# Recognition of the flagellar protein FliL by a minibinder

A lone lysine stands out among the hydrophobic residues of one β-strand in the flagellar protein FliL. The binding site extends from this strand across a second one, bearing aromatic residues and paired threonines, to a proline-containing loop.

Target sequence: MHVMNKNAAQTEHRDPGVFVKLGDPKEGLIVNVGGVNTGRYLKIGVVLELSPDSVGKDGKIAPANETKILDAVLQVLRAKKAEDFDPSKQGALKINIKEEVNKAFGKDCVYEVYITTFVLQ

Starting 70-residue minibinder: MKKIKKYKNAKEVQEMLAEEMLKMLKEAKKYTKKEAKEQLKEFKKDFKKFKNSKEAREILKEFEEYIKNN

Folding the sequences together gives this model.
Amino acid sequence: MHVMNKNAAQTEHRDPGVFVKLGDPKEGLIVNVGGVNTGRYLKIGVVLELSPDSVGKDGKIAPANETKILDAVLQVLRAKKAEDFDPSKQGALKINIKEEVNKAFGKDCVYEVYITTFVLQ
Amino acid sequence: MKKIKKYKNAKEVQEMLAEEMLKMLKEAKKYTKKEAKEQLKEFKKDFKKFKNSKEAREILKEFEEYIKNN
Repeated sequence: MHVMNKNAAQTEHRDPGVFVKLGDPKEGLIVNVGGVNTGRYLKIGVVLELSPDSVGKDGKIAPANETKILDAVLQVLRAKKAEDFDPSKQGALKINIKEEVNKAFGKDCVYEVYITTFVLQ
Repeated sequence: MKKIKKYKNAKEVQEMLAEEMLKMLKEAKKYTKKEAKEQLKEFKKDFKKFKNSKEAREILKEFEEYIKNN
């Protein structure tokens, strides 16, 4: 798998990706950070652009695959420390998310990862 | 399911991204100025292929003005 999204695969006239937003529509994904004595949590908006081959003919994602996607992303987030969520480190976070989702699917299914909301409290 | 929301076409994607940008702008007050600038920088990289959207450009301009004024 390519770990650097800087490769200029000029994307002309290929099938567009399927965009999916994870978690609660308003709050995104919420995970605890730094243990119970901090009371800190991360609220993060994660959007994936998936290859069309990773979805069904009707454009729906099978429930088992939805679970795999969510579990993979939550695994990445829960393994991080508070400093790993600094906005300047979003590139590394996106790579980790892409790698873990592809691993869960067993193939390169993620075109791009987008971080839209980012609040560490 | 509420856990994953799929977007079917370019218009729906652009509307969803604009909504997410507005949420980020509302939450920018919870960031230090340095963090907000870094978040905006990453956001611009992510949306450069959507940068011709009038709505996205207007929201980005508001975000930049918020950072400048604070």

The starting binder paired a short strand with the target backbone at Phe19 and Lys21 and laid two helices over the adjoining surface. All structures were modelled, and each effect on binding reflects a computed interface score rather than an experiment. Each design was made from, and compared with, the best so far, called the reference.

## 1. K6N + Y31E + D46E

K6N + Y31E + D46E was far inferior by the score. In the starting binder, Lys6 had rested on target Val18 and Val20, Tyr31 had hydrogen-bonded to the backbone of target Phe118, and Asp46 had formed a salt bridge with target Lys94. The edited binder could not be placed reliably, so the loss could not be traced to any one site.

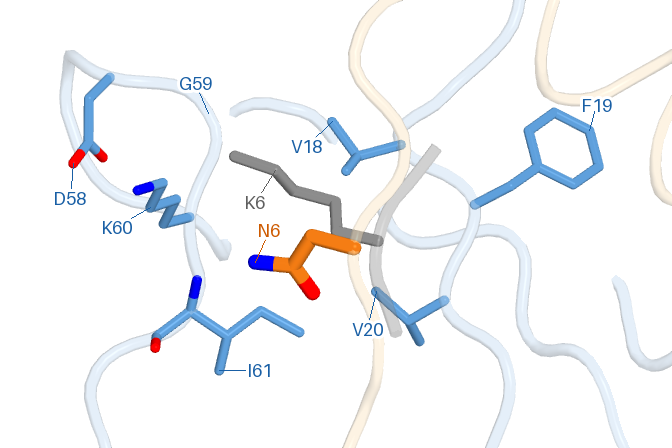
K6N is shown near target Val18, Val20 and Gly59, with the old side chain gray, the new one orange and target residues blue. These views use one predicted model apiece and draw its polar contacts as dashes; the text goes by what most predictions agree on, which may be fewer bonds.

## 2. E42R + F50E

E42R + F50E was predicted to bind much more weakly. Binder Glu42 had lain against target Gln90, and binder Phe50 against target Phe19. Reversing a charge or replacing an aromatic ring with a carboxylate could each have been costly, but no dependable model of the complex emerged.

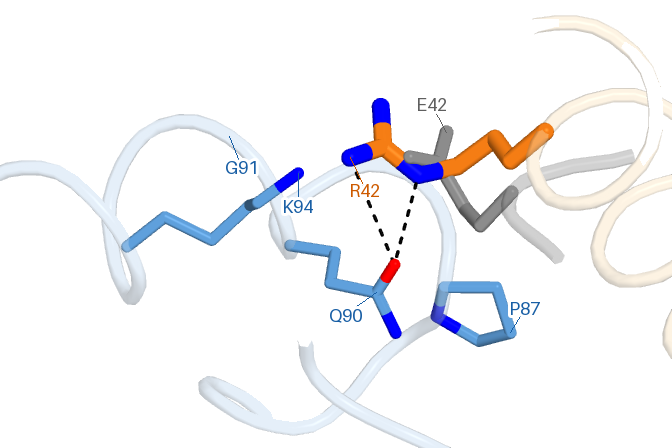
E42R is shown near target Pro87, Gln90 and Lys94.

## 3. E20D + E42I

E20D + E42I outperformed the starting binder in silico and became the reference. Binder Asp20 kept the salt bridge to target Lys21 and the hydrogen bond to Thr116, while packing replaced the bond to Thr117. Binder Ile42 added target Pro87 to the existing Gln90 contact. A shorter, less flexible acid may have helped, as may nonpolar surface against the proline ring.

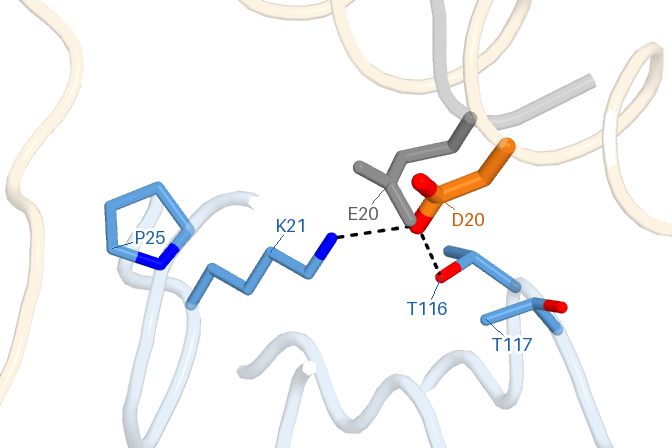
E20D is shown with target Lys21, Thr116 and Thr117.

## 4. K3Y + D20S + K23D

K3Y + D20S + K23D was predicted to be deleterious. Binder Tyr3 added packing against target Gly23 and Leu70. However, binder Ser20 could not sustain the salt bridge to target Lys21, and binder Asp23 lost the lysine's hydrogen bond to the backbone of target Lys26. These polar losses plausibly outweighed the new packing.

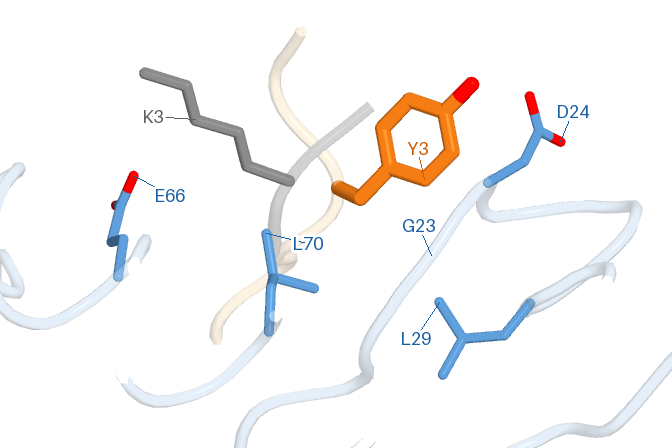
K3Y appears beside target Gly23 and Leu70.

## 5. L17F + E38Q + I42N

L17F + E38Q + I42N was superior by the score and was carried forward. Binder Phe17 reached target Tyr114 as well as Thr116, and binder Gln38 extended from target Pro87 to Ser88. Binder Asn42 exchanged nonpolar packing for hydrogen bonds to target Gln90 and the Pro87 backbone. Aromatic packing on the strand and amides beside the loop both seemed suitable, although their contributions were not separated.

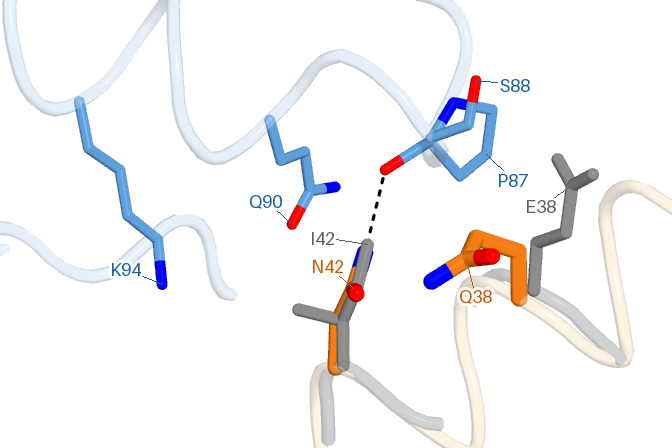
I42N and E38Q are shown with target Pro87, Ser88 and Gln90.

## 6. I4F + K5E

I4F + K5E underperformed in silico. Binder Phe4 retained the isoleucine's partners, including target Val20 and Leu22, and added Ile61. Binder Glu5 preserved backbone pairing with target Lys21. These contacts did not explain the decline, though the larger ring may have disturbed the strand, since binder Tyr7 lost touch with target Val20.

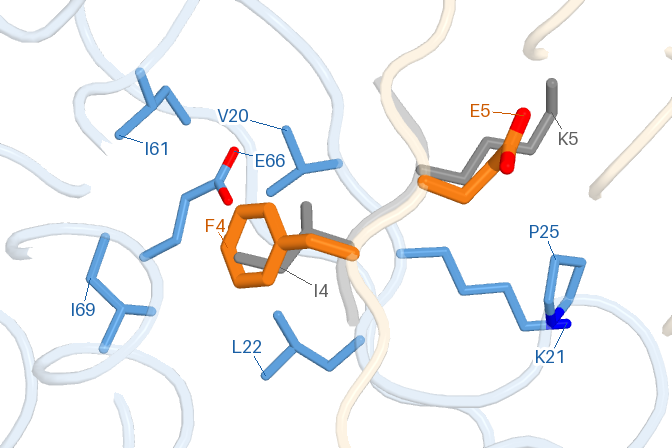
I4F and K5E appear with target Val20, Lys21, Leu22 and Ile61.

## 7. Q39I + F43Y + F50I

With Q39I + F43Y + F50I, the design was predicted to bind more tightly and became the reference. Binder Ile39 gave up a hydrogen bond to target Gln90 and lay against Pro87 and Phe118, natural partners for an aliphatic side chain. Binder Tyr43, with its added hydroxyl, bonded to the backbone of target Thr116. Binder Ile50 kept target Phe19 and gained Tyr114. Any of these could have contributed.

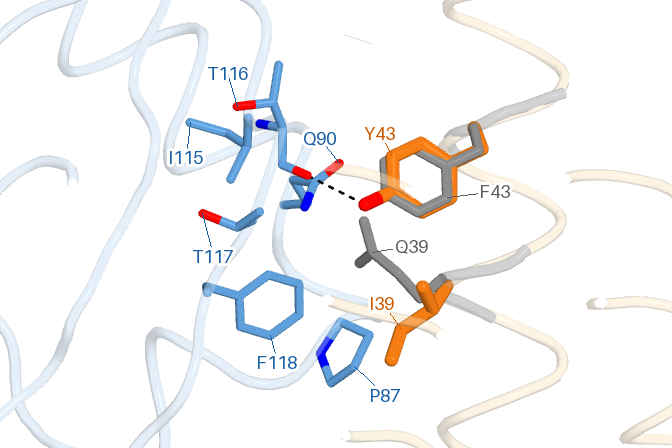
Q39I and F43Y are shown near target Pro87, Thr116 and Phe118.

## 8. K2S + E27N + Y31F

K2S + E27N + Y31F was predicted to be beneficial, and all three edits were retained. Binder Ser2, like the lysine, only grazed the target. Binder Asn27 settled against target Val119, while binder Phe31 traded a backbone hydrogen bond for packing at target Phe118. Closer contact with this hydrophobic end of the strand offered a plausible explanation.

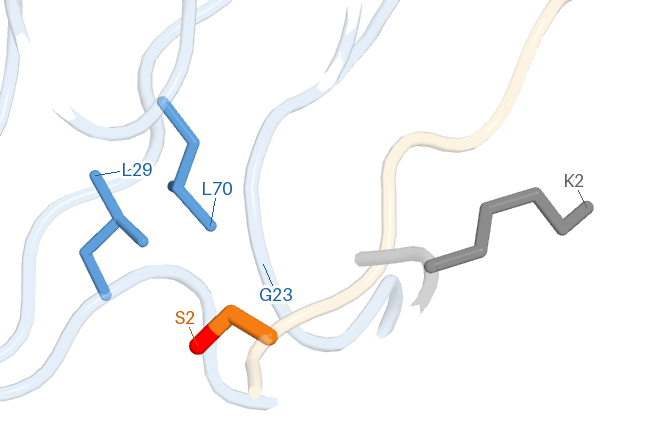
K2S is shown near target Gly23, Leu29 and Leu70, with the old binder overlaid on the new pose.

## 9. K6I + A56M

K6I + A56M outperformed the reference in silico and replaced it. Binder Lys6 had touched target Val18 and Val20 and bonded to the Gly59 backbone. The isoleucine instead lay against target Val20, Lys60 and Ile61. Because binder Met56 made no persistent target contact, the likelier cause was binder Ile6, whose β-branched, hydrophobic side chain suits a strand, though it was not tested alone.

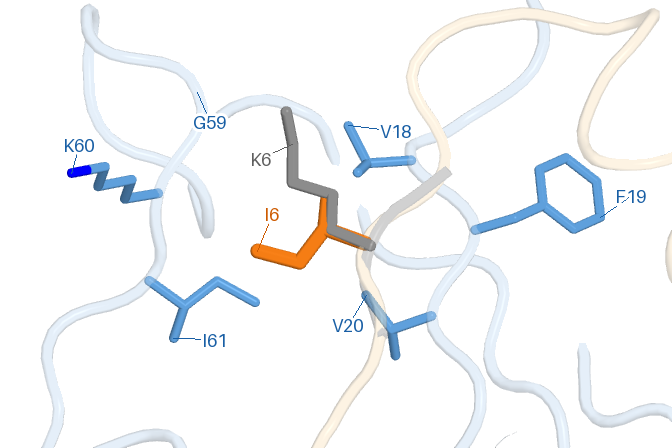
K6I appears among target Val20, Lys60 and Ile61.

## 10. E35A + Q38M + N42F

E35A + Q38M + N42F was inferior by the score. Binder Ala35 removed a like-charge approach to target Asp86, and binder Met38 maintained contact with target Pro87 and Ser88. Binder Phe42 lay against target Gln90 and Gly91 but lost the hydrogen bond to Pro87. A bulky ring offering no polar interaction in return may have been the liability.

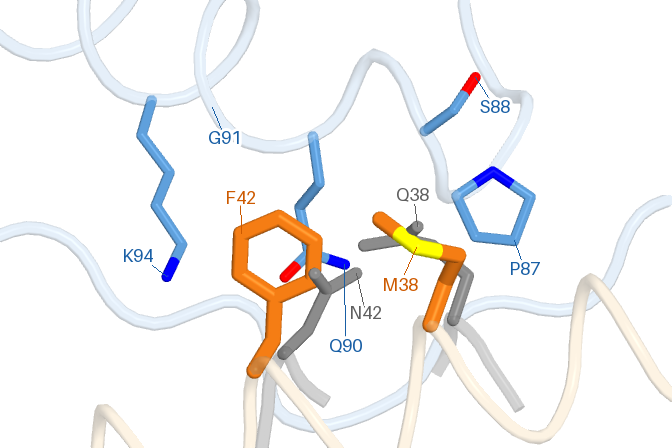
N42F and Q38M are shown with target Pro87, Ser88, Gln90 and Gly91.

## 11. I6E + D20E + N42Q

Weaker binding was predicted for I6E + D20E + N42Q. Binder Glu6 bonded to the backbone of target Ile61 but brought a charge against Val20. Binder Glu20 kept the salt bridge to target Lys21, and binder Gln42 bonded to target Lys94 in place of Pro87. The new hydrogen bonds perhaps failed to repay the cost of desolvating Glu6 and ordering longer side chains.

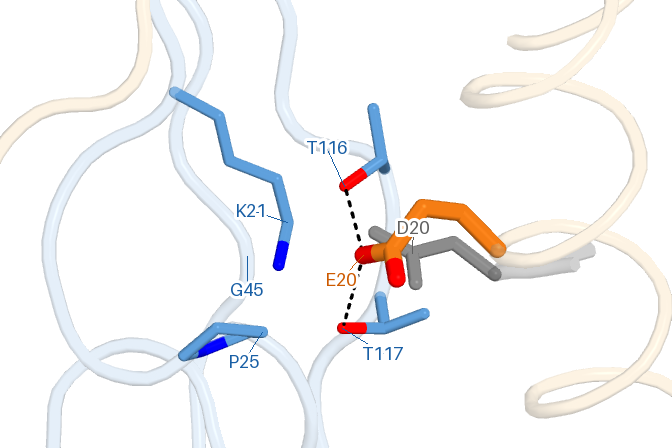
D20E appears beside target Lys21, Thr116 and Thr117.

## 12. I4V + I50M

I4V + I50M was predicted to be neutral, and the reference stood. Binder Val4 still met target Val20, Leu22 and Glu66, and binder Met50 still spanned target Phe19 and Tyr114. Both positions apparently tolerated modest changes in hydrophobic shape.

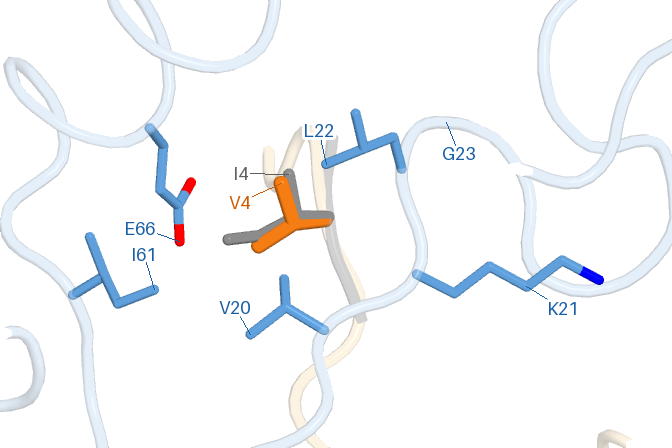
I4V is shown with target Val20, Leu22 and Glu66.

## 13. Y7L + F17M + D20L

Y7L + F17M + D20L underperformed by a wide margin in silico. Binder Leu7 preserved backbone pairing with target Phe19, while binder Met17 kept target Tyr114 but lost Thr116. Binder Leu20 forfeited the salt bridge to target Lys21 and the hydrogen bonds to Thr116 and Thr117. Losing this polar network was a likely cause, although two aromatic rings disappeared with it.

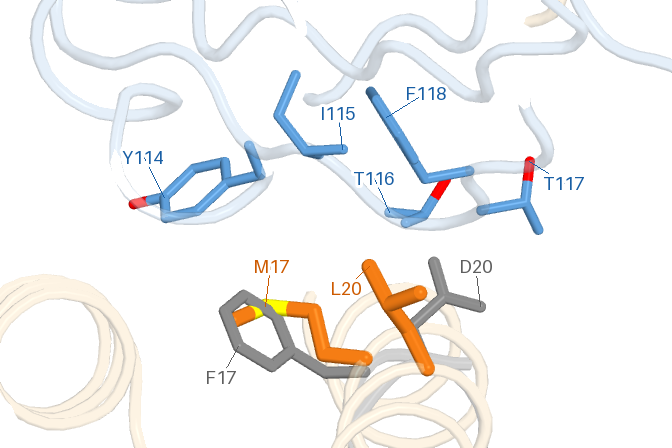
D20L and F17M are shown near target Tyr114, Thr116 and Thr117, with the old binder overlaid on the new pose.

## 14. I6S + F31Y + N42P

I6S + F31Y + N42P was predicted to be strongly deleterious. Binder Ser6 replaced the isoleucine's packing with a hydrogen bond to the backbone of target Gly59. Binder Tyr31 and Pro42 held no lasting target contacts, and the binder shifted position. Proline lacks a backbone amide hydrogen and may have distorted the second helix, compounding the lost packing.

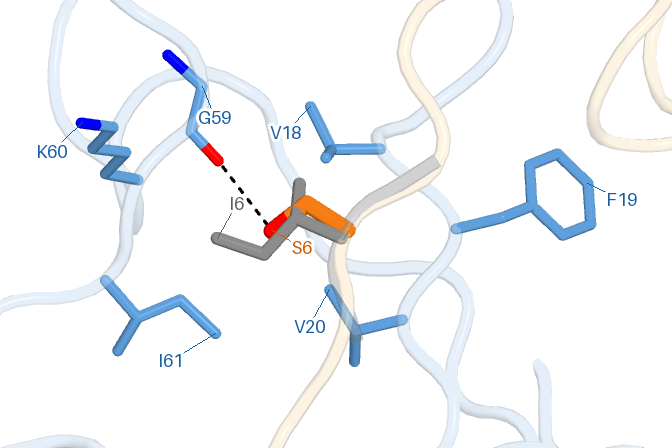
I6S appears near target Val20, Gly59 and Ile61.

## 15. K23R + M24K + K49M

By the score, K23R + M24K + K49M was inferior. Binder Arg23 kept the hydrogen bond to the backbone of target Lys26. Binder Lys24 bonded to the backbone of target Phe118 but lost Thr117, and binder Met49 exchanged a salt bridge with target Glu112 for contact with Tyr114. The missing ion pair or the new charge beside Phe118 may have been responsible.

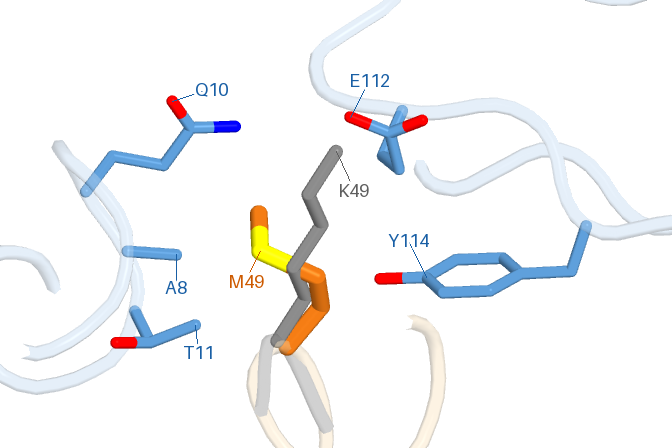
K49M is shown with target Glu112 and Tyr114.

## 16. I4L + Q38L

I4L + Q38L roughly matched the reference in silico and was not adopted. Binder Leu4 retained target Val20, Leu22 and Glu66, and binder Leu38 retained target Pro87 and Ser88. The amide of binder Gln38 therefore seemed dispensable, consistent with a simple packing role.

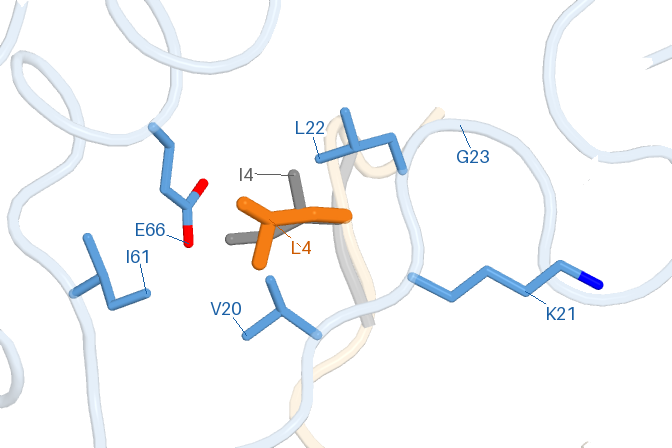
I4L appears among target Val20, Leu22 and Glu66.

## 17. M24Q + Q38E + N42E

M24Q + Q38E + N42E left predicted binding about the same, and the reference was kept. Binder Gln24 preserved the methionine's packing and bonded to the backbone of target Phe118, while binder Glu38 stayed against target Pro87 and Ser88. Binder Glu42 lost the hydrogen bond to target Pro87 but formed a salt bridge with Lys94, which may have compensated.

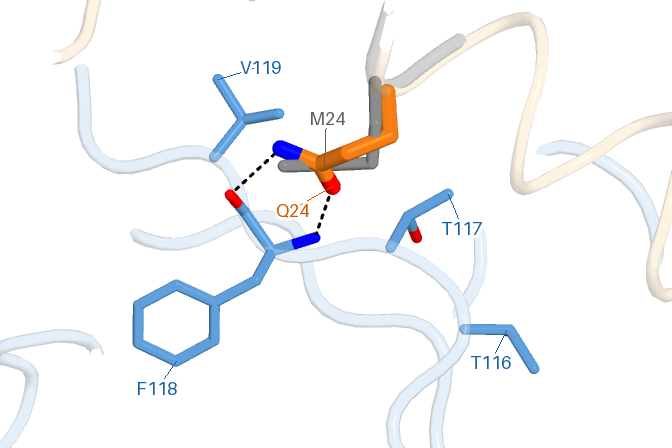
M24Q is shown beside target Thr117 and Phe118.

## 18. K5W + M24L + E35R

K5W + M24L + E35R was comparable by the score and was not retained. Binder Trp5 kept the backbone pairing with target Lys21 and the contact with Pro25. Binder Arg35 turned the like-charge approach to target Asp86 into a salt bridge. However, binder Leu24 only brushed target Thr117 and Phe118, and binder Asn27 and Phe31 lost their packing, so gains and losses may have cancelled.

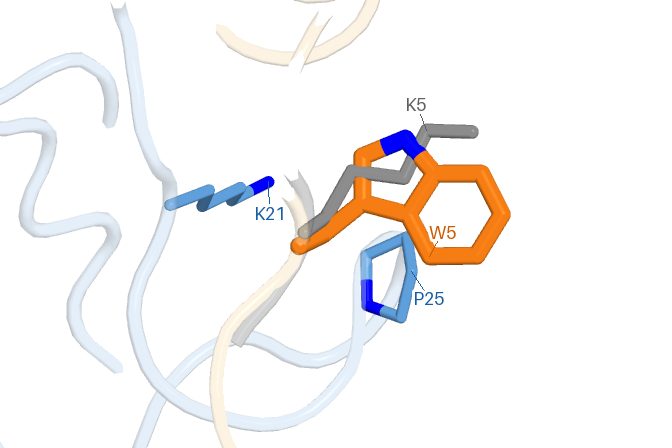
K5W appears with target Lys21 and Pro25.

## What the predictions favor at this site

Design 9 was the best overall and was far superior to the start by the score. It carried K2S + K6I + L17F + E20D + E27N + Y31F + E38Q + Q39I + E42N + F43Y + F50I + A56M.

Final sequence: MSKIKIYKNAKEVQEMFAEDMLKMLKNAKKFTKKEAKQILKNYKKDFKKIKNSKEMREILKEFEEYIKNN

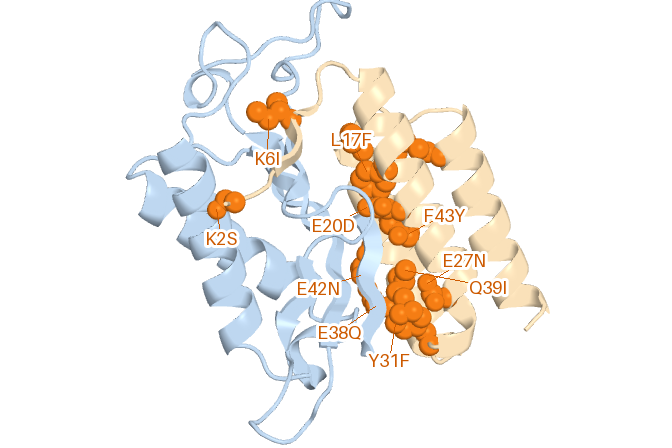
The final complex is shown with the target pale blue, the binder pale orange and side chains that differ from the start as orange spheres.

Because edits came in groups, the preferences at single positions remain inferences. The predictions favored a binder strand paired with target Phe19 and Lys21, carrying an aliphatic residue at position 4 and isoleucine at 6 against target Val20 and its neighbors, with tyrosine retained at 7.

At the center, they favored a short acid, binder Asp20, linking target Lys21 to Thr116 and Thr117. Around it, binder Phe17 and Ile50 covered target Tyr114, binder Phe31 and Ile39 covered target Phe118, and binder Tyr43 bonded to the target backbone. Binder Asp46 and Lys49 supplied complementary charges for target Lys94 and Glu112. Beside the target's Pro87 loop, binder position 42 was best served by asparagine or a salt-bridging glutamate, while position 38 was permissive.

The predictions argued against removing the acid at binder position 20 and against serine, asparagine or glutamate at 6. Proline, arginine or phenylalanine at 42, phenylalanine at 4, and acids at 31 or 50 also appeared only in inferior designs.